Side-chain choices in an antibody against long neurotoxin 3

Long neurotoxin 3 from the king cobra, Ophiophagus hannah, poses a mixed chemical problem. Charged side chains sit beside exposed tryptophans, valines and prolines, so a binder must cover greasy surface without stranding polar groups away from water.

The toxin sequence is: TKCYVTPDVKSETCPAGQDLCYTETWCVAWCTVRGKRVSLTCAAICPIVPPKVSIKCCSTDACGPFPTWPNVR

The starting antibody Fv is: VH: QVQLQQSGPRLVRPSQTLSLTCAISGDSINSAVHDWSWIRQSPSRGLEWLGRTEFQFRWTNYYAVSVKSRITVNPDTSRNQFTLQLNSVTPEDTALYYCAREPVDRYLGNYFDYWGQGTLVTVSS VL: QSALTQPASVSGSPGQSITISCTGTSSDVGFGDDVSWYQQHPDKAPKVLLYDVSNRPSGVSSRFSGSKSGNTASLTISGLQAEDQADYHCSSESENGEWVFGGGTKLTVL

Predicted starting complex, target first:
């Protein structure tokens, strides 16, 4: 599986056994002035995260949720 | 191991521009989980946060209200460094200037975990 | 003028506990939990001791603890040691995204 990964936001082939594209989203401070941050990586399973963090997992190439990516608008 | 190495002139004349550079090793400046700040310290005002640059698909800067009309922070991904420019300086800008890294990670709170060595900048005629 | 109020100095004997206060406003210390504490020895850059009021980064002694009530945060150092003699700074991220610092507290270990 190929996933976009931060910080370069380039499509990369995931390591063996990590077939999911995994997205974490969280607020810096209170999402007022500093807003949300996003981390993209490969994953073997969709992890359980603390309540402050939103996650999305998907299994197709470059399926991440960023609207500015070539294949996500 | 992360290190922040500062450089720049130590003497600046009033009305000129103060310019400092912070070079980063052991980390990437365009990290989505670290922001990069300038902080200064003087006997009269103590520690004073000046501004930050942050990367989230694009670079965004945020500056303290007290200096926002005069300050620019410039990231340089090709050299893995960021700079401070403070225009129209006065003797009140004499201080020990630090660059610092701020984790904005989902499990860590916000604080300054790595600091440069400090650059004492004197503004005088 | 610093935005957060700290005592100018505190002192204690080896083995004692001391507490340093940091008082701000509802827009900074009282707004959220982005309060941090820094230790600074002479001629050195500040070093973080606590973040998010009470959390210790890896490598910071459990002798350092923190708390917050209303607009006042506190740093407690238990079991004072000679190397604890330093300046201590509190900092808070305000609701407008600016960091504000206290004026600093000089700790003397007698």
């Amino acid at each position: 599986t190929k996933c976009y990964v931060t910080p370069d936001v380039k499509s990369e082939t995931c390591p063996a056994g990590q077939d999911l594209c995994y997205t974490e989203t969280w607020c810096v401070a209170w999402c007022t002035v500093r807003g949300k941050r996003v981390s993209l990586t490969c994953a073997a399973i969709c992890p359980i995260v603390p309540p402050k963090v939103s996650i999305k997992c998907c299994s197709t190439d470059a399926c991440g949720p960023f609207p500015t990516w070539p294949n996500v608008r | 191991q992360v290190q922040l190495q500062q450089s720049g002139p130590r003497l600046v004349r009033p009305s000129q521009t103060l310019s400092l550079t912070c070079a980063i090793s052991g980390d990437s400046i365009n990290s989505a989980v670290h922001d990069w700040s300038w902080i200064r310290q003087s006997p009269s005002r103590g520690l004073e946060w000046l501004g930050r640059t942050e990367f989230q698909f694009r670079w965004t800067n945020y500056y303290a209200v007290s200096v926002k009309s005069r300050i620019t922070v410039n990231p340089d991904t090709s050299r893995n460094q960021f700079t401070l420019q403070l225009n129209s300086v006065t003797p009140e800008d004499t201080a020990l200037y630090y660059c610092a890294r701020e984790p904005v990670d989902r499990y860590l709170g916000n604080y300054f975990d790595y600091w440069g060595q400090g650059t004492l900048v004197t503004v005088s005629s | 003028q610093s935005a957060l109020t700290q005592p100018a100095s505190v002192s204690g004997s080896p083995g004692q506990s001391i507490t340093i206060s940091c008082t701000g406003t509802s827009s900074d210390v009282g707004f959220g939990d982005d309060v941090s504490w820094y230790q600074q020895h002479p001629d050195k850059a500040p070093k973080v001791l606590l973040y998010d009021v009470s959390n210790r980064p890896s490598g910071v002694s459990s002798r350092f603890s923190g708390s917050k009530s209303g607009n006042t945060a506190s740093l407690t150092i238990s079991g004072l040691q000679a190397e604890d003699q330093a300046d201590y700074h509190c900092s808070s991220e305000s609701e407008n995204g600016e960091w504000v610092f206290g004026g600093g507290t000089k700790l003397t270990v007698l």

Every structure and binding outcome here comes from computational prediction rather than measurement. Numbering runs sequentially along each chain and follows no antibody scheme. Each design is compared with the parent, the best design so far.

Does heavy F55Y strengthen or weaken the complex? It is predicted to do neither. In CDR-H2, phenylalanine only grazes toxin P7, while tyrosine rests against it. Heavy Y107 gains contacts with toxin K52 and V53, but heavy Q56 loses a hydrogen bond to the toxin backbone, so gains and losses may cancel. The parent stays.

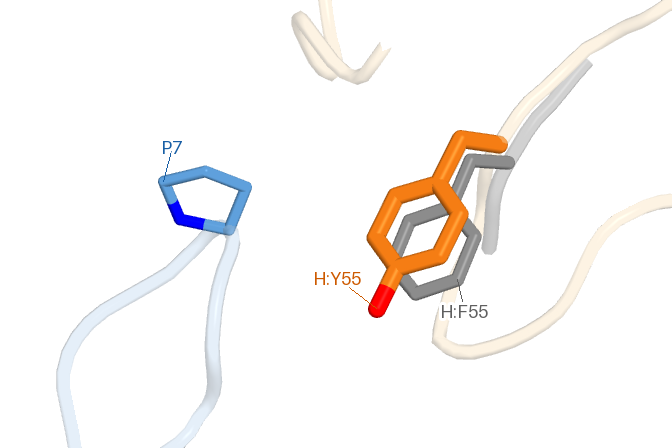
Heavy F55Y is shown near toxin P7, with the old side chain gray, the new one orange and the toxin residue blue. These views use one predicted model apiece and draw its polar contacts as dashes; only those that persist from model to model count as bonds in the text.

Does heavy Q56W make the antibody stick better? No, predicted binding worsens, and the mutation is dropped. This CDR-H2 glutamine lies against toxin R37 and hydrogen-bonds to the backbone of toxin V38. The tryptophan design has no reliably modelled pose, so excess bulk and a lost hydrogen bond are only plausible explanations.

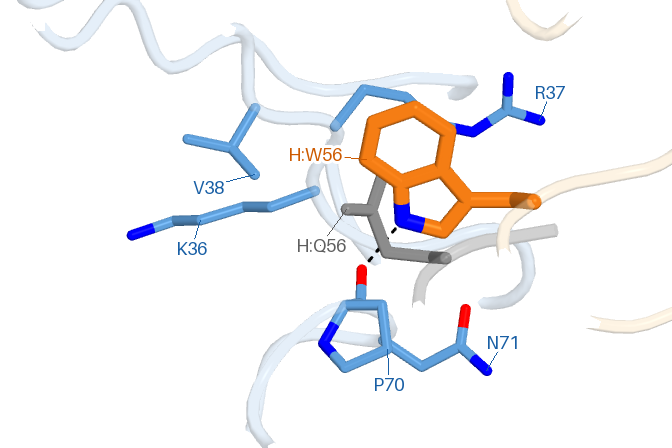
Heavy Q56W is shown with toxin K36, R37, V38, P70 and N71.

How does light E93F compare with the parent? It probably matches it in predicted binding. The CDR-L3 glutamate forms a salt bridge with toxin R34, whereas phenylalanine leans on toxin V33 and R34. Nonpolar contact may repay the lost charge pair. Glutamate stays.

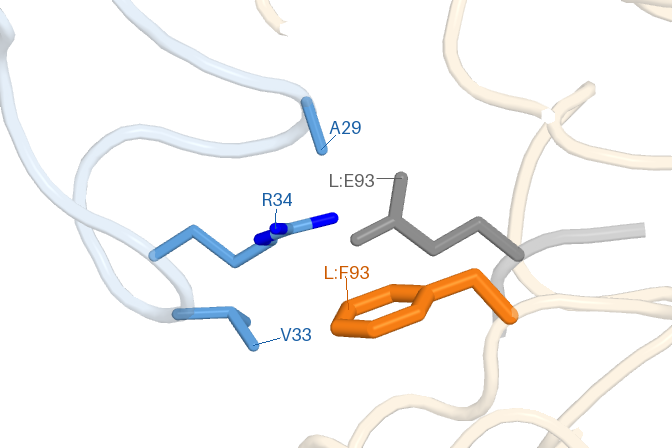
Light E93F is shown with toxin A29, V33 and R34.

Do heavy D35Y and light N96E together weaken binding? Yes, they are predicted to, and both are dropped. Heavy D35 in CDR-H1 forms salt bridges with toxin R34 and R37, while light N96 in CDR-L3 only brushes toxin V33. Losing those bridges is the likelier cause, but the new pose is uncertain and neither mutation is tested alone.

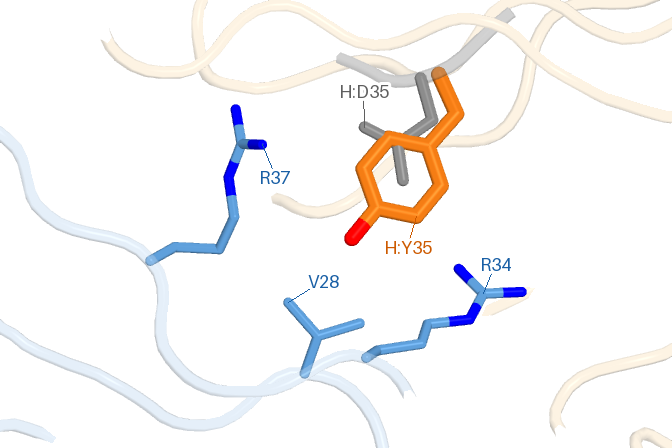
Heavy D35Y is shown with toxin V28, R34 and R37.

Does light G32S impair binding? No, modelled binding is left intact. Serine in CDR-L1 meets toxin W30, which glycine hardly reaches, but light D34 loses its contact with that residue. This looks like an even exchange, and the parent stays.

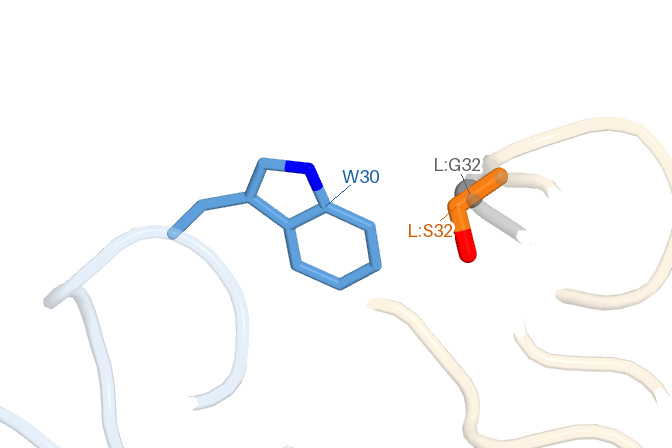
Light G32S is shown beside toxin W30.

What is the call on heavy A32V: keep, cut or indifferent? Keep, since predicted binding improves. Alanine in CDR-H1 only skims toxin R37 and V38. Valine settles against toxin P7, and its backbone hydrogen-bonds to toxin R37. The branched side chain probably fills spare room and may help position the backbone. This design becomes the parent.

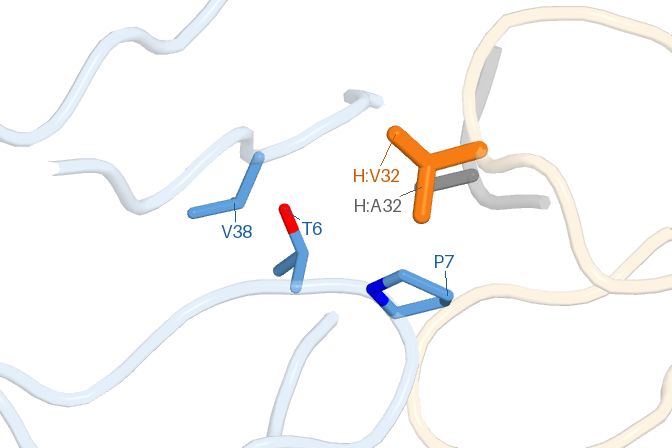
Heavy A32V is shown with toxin T6, P7 and V38.

Does light E93F strengthen or weaken the complex on this new parent? Neither, by prediction. Phenylalanine again trades the salt bridge to toxin R34 for contact with toxin V33 and R34, suggesting that either chemistry serves here. It is not retained.

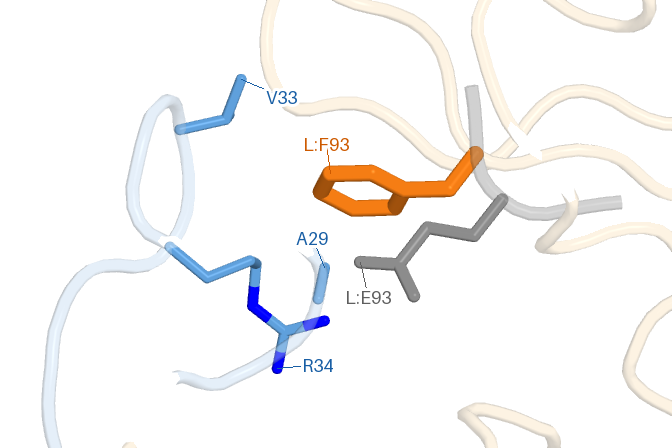
Light E93F is shown near toxin A29, V33 and R34.

Does heavy R106Y make the antibody stick better? No, computed binding stays roughly level. The CDR-H3 arginine pairs with toxin E24 and touches toxin W26 and V53. Tyrosine loses the salt bridge but keeps the other two partners and adds toxin P50 and K52, which may compensate. Arginine stays.

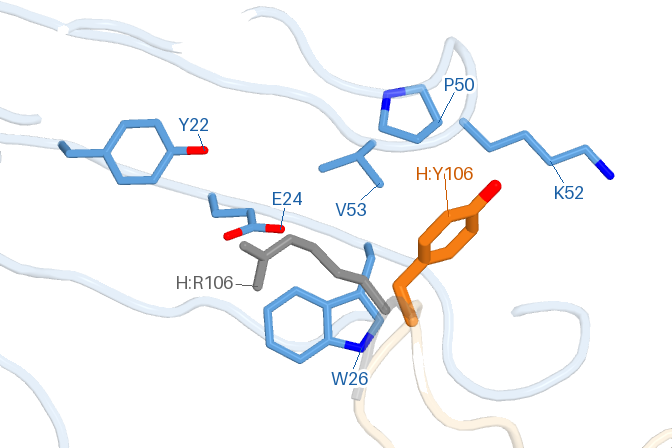
Heavy R106Y is shown with toxin Y22, E24, W26, P50, K52 and V53.

How does heavy D105W fare against the parent? It is expected to match it. Both side chains at this CDR-H3 position scarcely reach toxin W26, so the large ring apparently finds little to cover. The parent is unchanged.

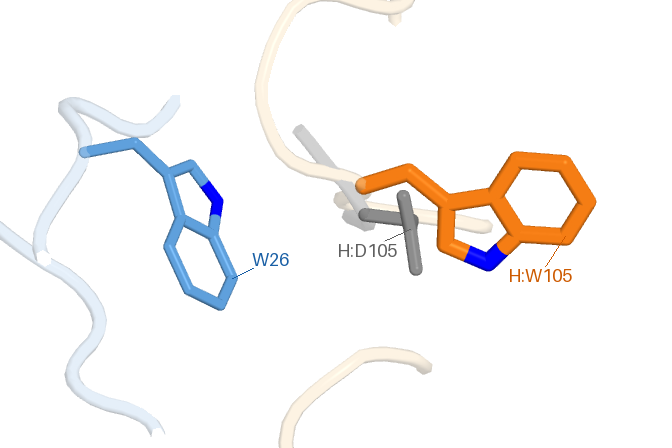
Heavy D105W is shown near toxin W26.

Do light G32S and D34A together weaken binding? No, predicted binding looks unaffected. Within CDR-L1, serine gains contact with toxin W30 while alanine gives up most of the aspartate's contact with it. Coverage seems merely to shift, and neither mutation is kept.

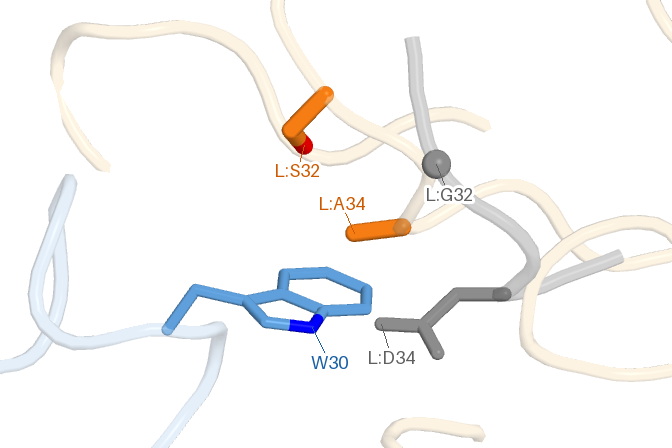
Light G32S and D34A are shown with toxin W30.

Does light N96D impair binding? No, it is predicted to leave binding intact. Asparagine and aspartate both sit at the fringe of toxin V33, where the added charge has no evident partner. Asparagine stays.

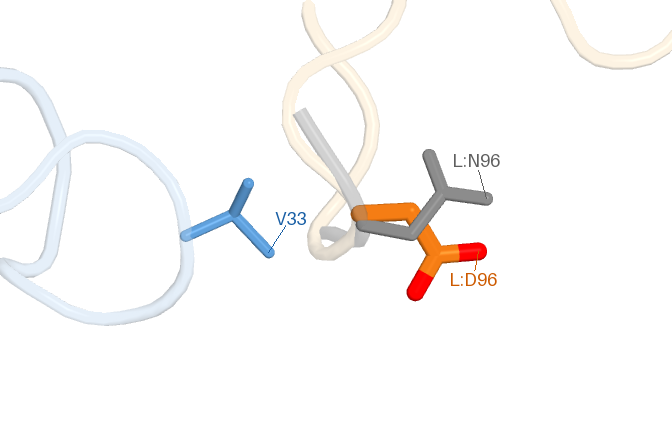
Light N96D is shown near toxin V33.

Is light F31M a keep, a cut or indifferent? Indifferent, with modelled binding flat. Methionine lies against toxin W30 as phenylalanine does, suggesting that this CDR-L1 contact needs no aromatic ring. The parent stands.

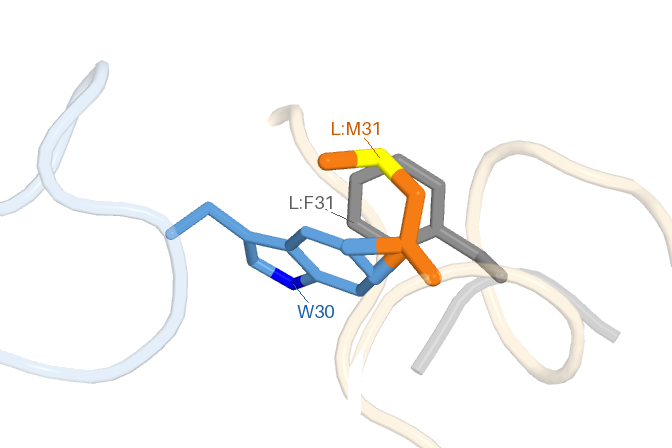
Light F31M is shown beside toxin W30.

Does light S94T strengthen or weaken the complex? It does neither in the prediction. Both CDR-L3 residues make only glancing contact with toxin W30, so the extra methyl group probably buries little. Serine stays.

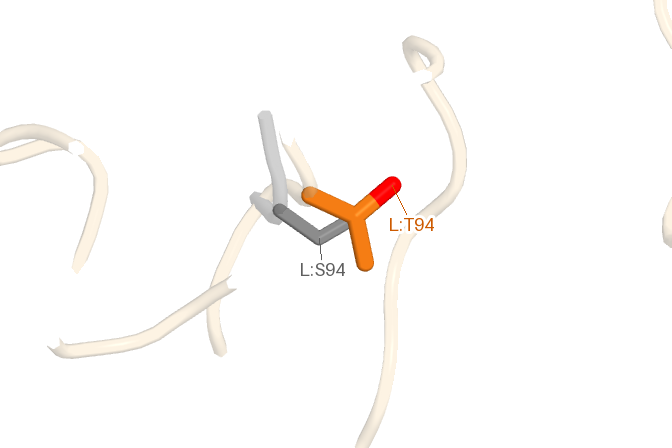
Light S94T is shown with no toxin residue close enough to draw.

Does heavy F57L make the antibody stick better? No, predicted binding remains about where it was. The CDR-H2 phenylalanine touches toxin V9, V38, P67, W69 and V72. Leucine retains toxin V9, P67 and W69, apparently enough of this hydrophobic patch. Phenylalanine stays.

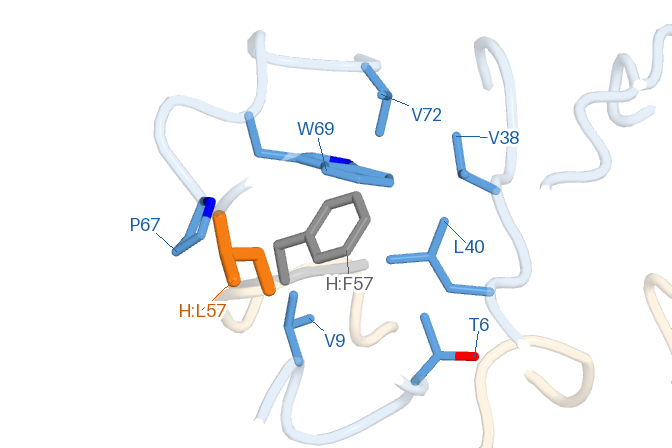
Heavy F57L is shown among toxin residues including V9, V38, P67, W69 and V72.

How does heavy N30K compare with the parent? It probably outperforms it in predicted binding. Both CDR-H1 residues rest on toxin P7, but lysine replaces a hydrogen bond to toxin D8 with a salt bridge. Its long chain preserves the packing, and the charge pair plausibly supplies the gain. This design, which also carries heavy A32V, becomes the parent.

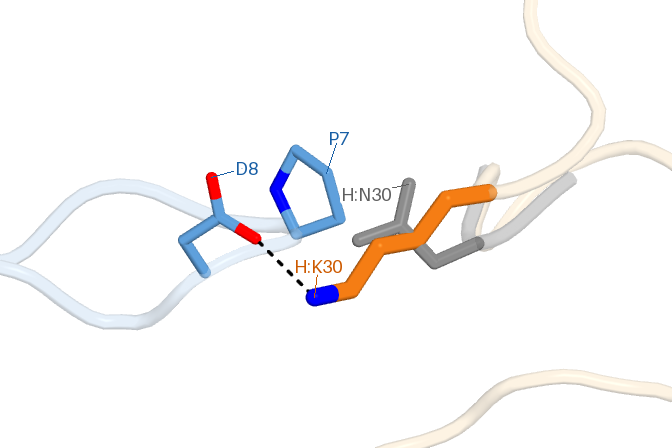
Heavy N30K is shown with toxin P7 and D8.

Do heavy P103S and light V29I together weaken binding? No, they are predicted to strengthen it, and both are kept. Neither position, in CDR-H3 and CDR-L1 respectively, touches the toxin consistently before or after. Heavy Y62 gains packing against toxin R34 as light E93 loses it, but the contacts do not explain the result. Loop shape may matter, and neither mutation can be credited alone.

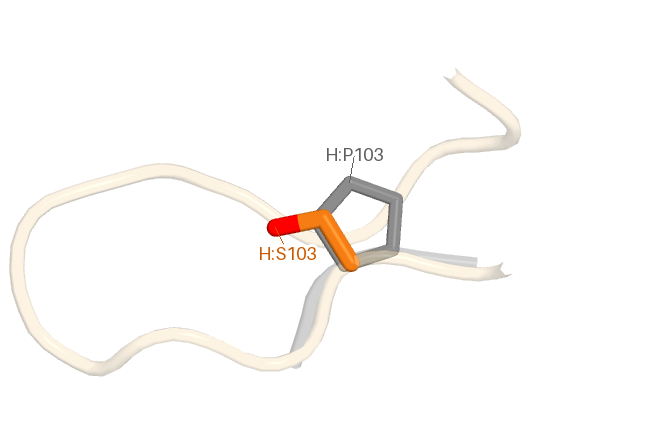
Heavy P103S is shown with no toxin residue close enough to draw.

The best design combines heavy N30K, A32V and P103S with light V29I. It is predicted to bind far better than the start, with moderate confidence in its modelled interface.

Its sequence is: VH: QVQLQQSGPRLVRPSQTLSLTCAISGDSIKSVVHDWSWIRQSPSRGLEWLGRTEFQFRWTNYYAVSVKSRITVNPDTSRNQFTLQLNSVTPEDTALYYCARESVDRYLGNYFDYWGQGTLVTVSS VL: QSALTQPASVSGSPGQSITISCTGTSSDIGFGDDVSWYQQHPDKAPKVLLYDVSNRPSGVSSRFSGSKSGNTASLTISGLQAEDQADYHCSSESENGEWVFGGGTKLTVL

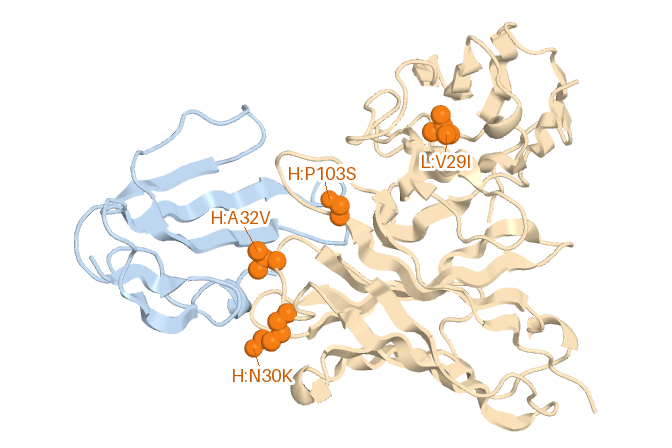
The whole complex is shown with the toxin pale blue, the antibody pale orange and side chains that differ from the start as orange spheres.

The predictions favor an interface carried mainly by the heavy chain. Acidic heavy D35, E54 and E102 meet toxin R34, and the first two also pair with toxin R37. Beside toxin P7 and D8, the preference is for a positive side chain at heavy 30 and a small branched hydrophobe at heavy 32. Heavy V33 and V104 cover toxin W26 and V28.

There is more latitude elsewhere: heavy 57 accepts phenylalanine or leucine, heavy 106 arginine or tyrosine, light 31 phenylalanine or methionine, and light 93 glutamate or phenylalanine. Extra bulk or charge at the fringe brings no predicted benefit. The models argue against replacing the hydrogen-bonding heavy Q56 with a bulky ring and, less certainly, against giving up the acid at heavy 35.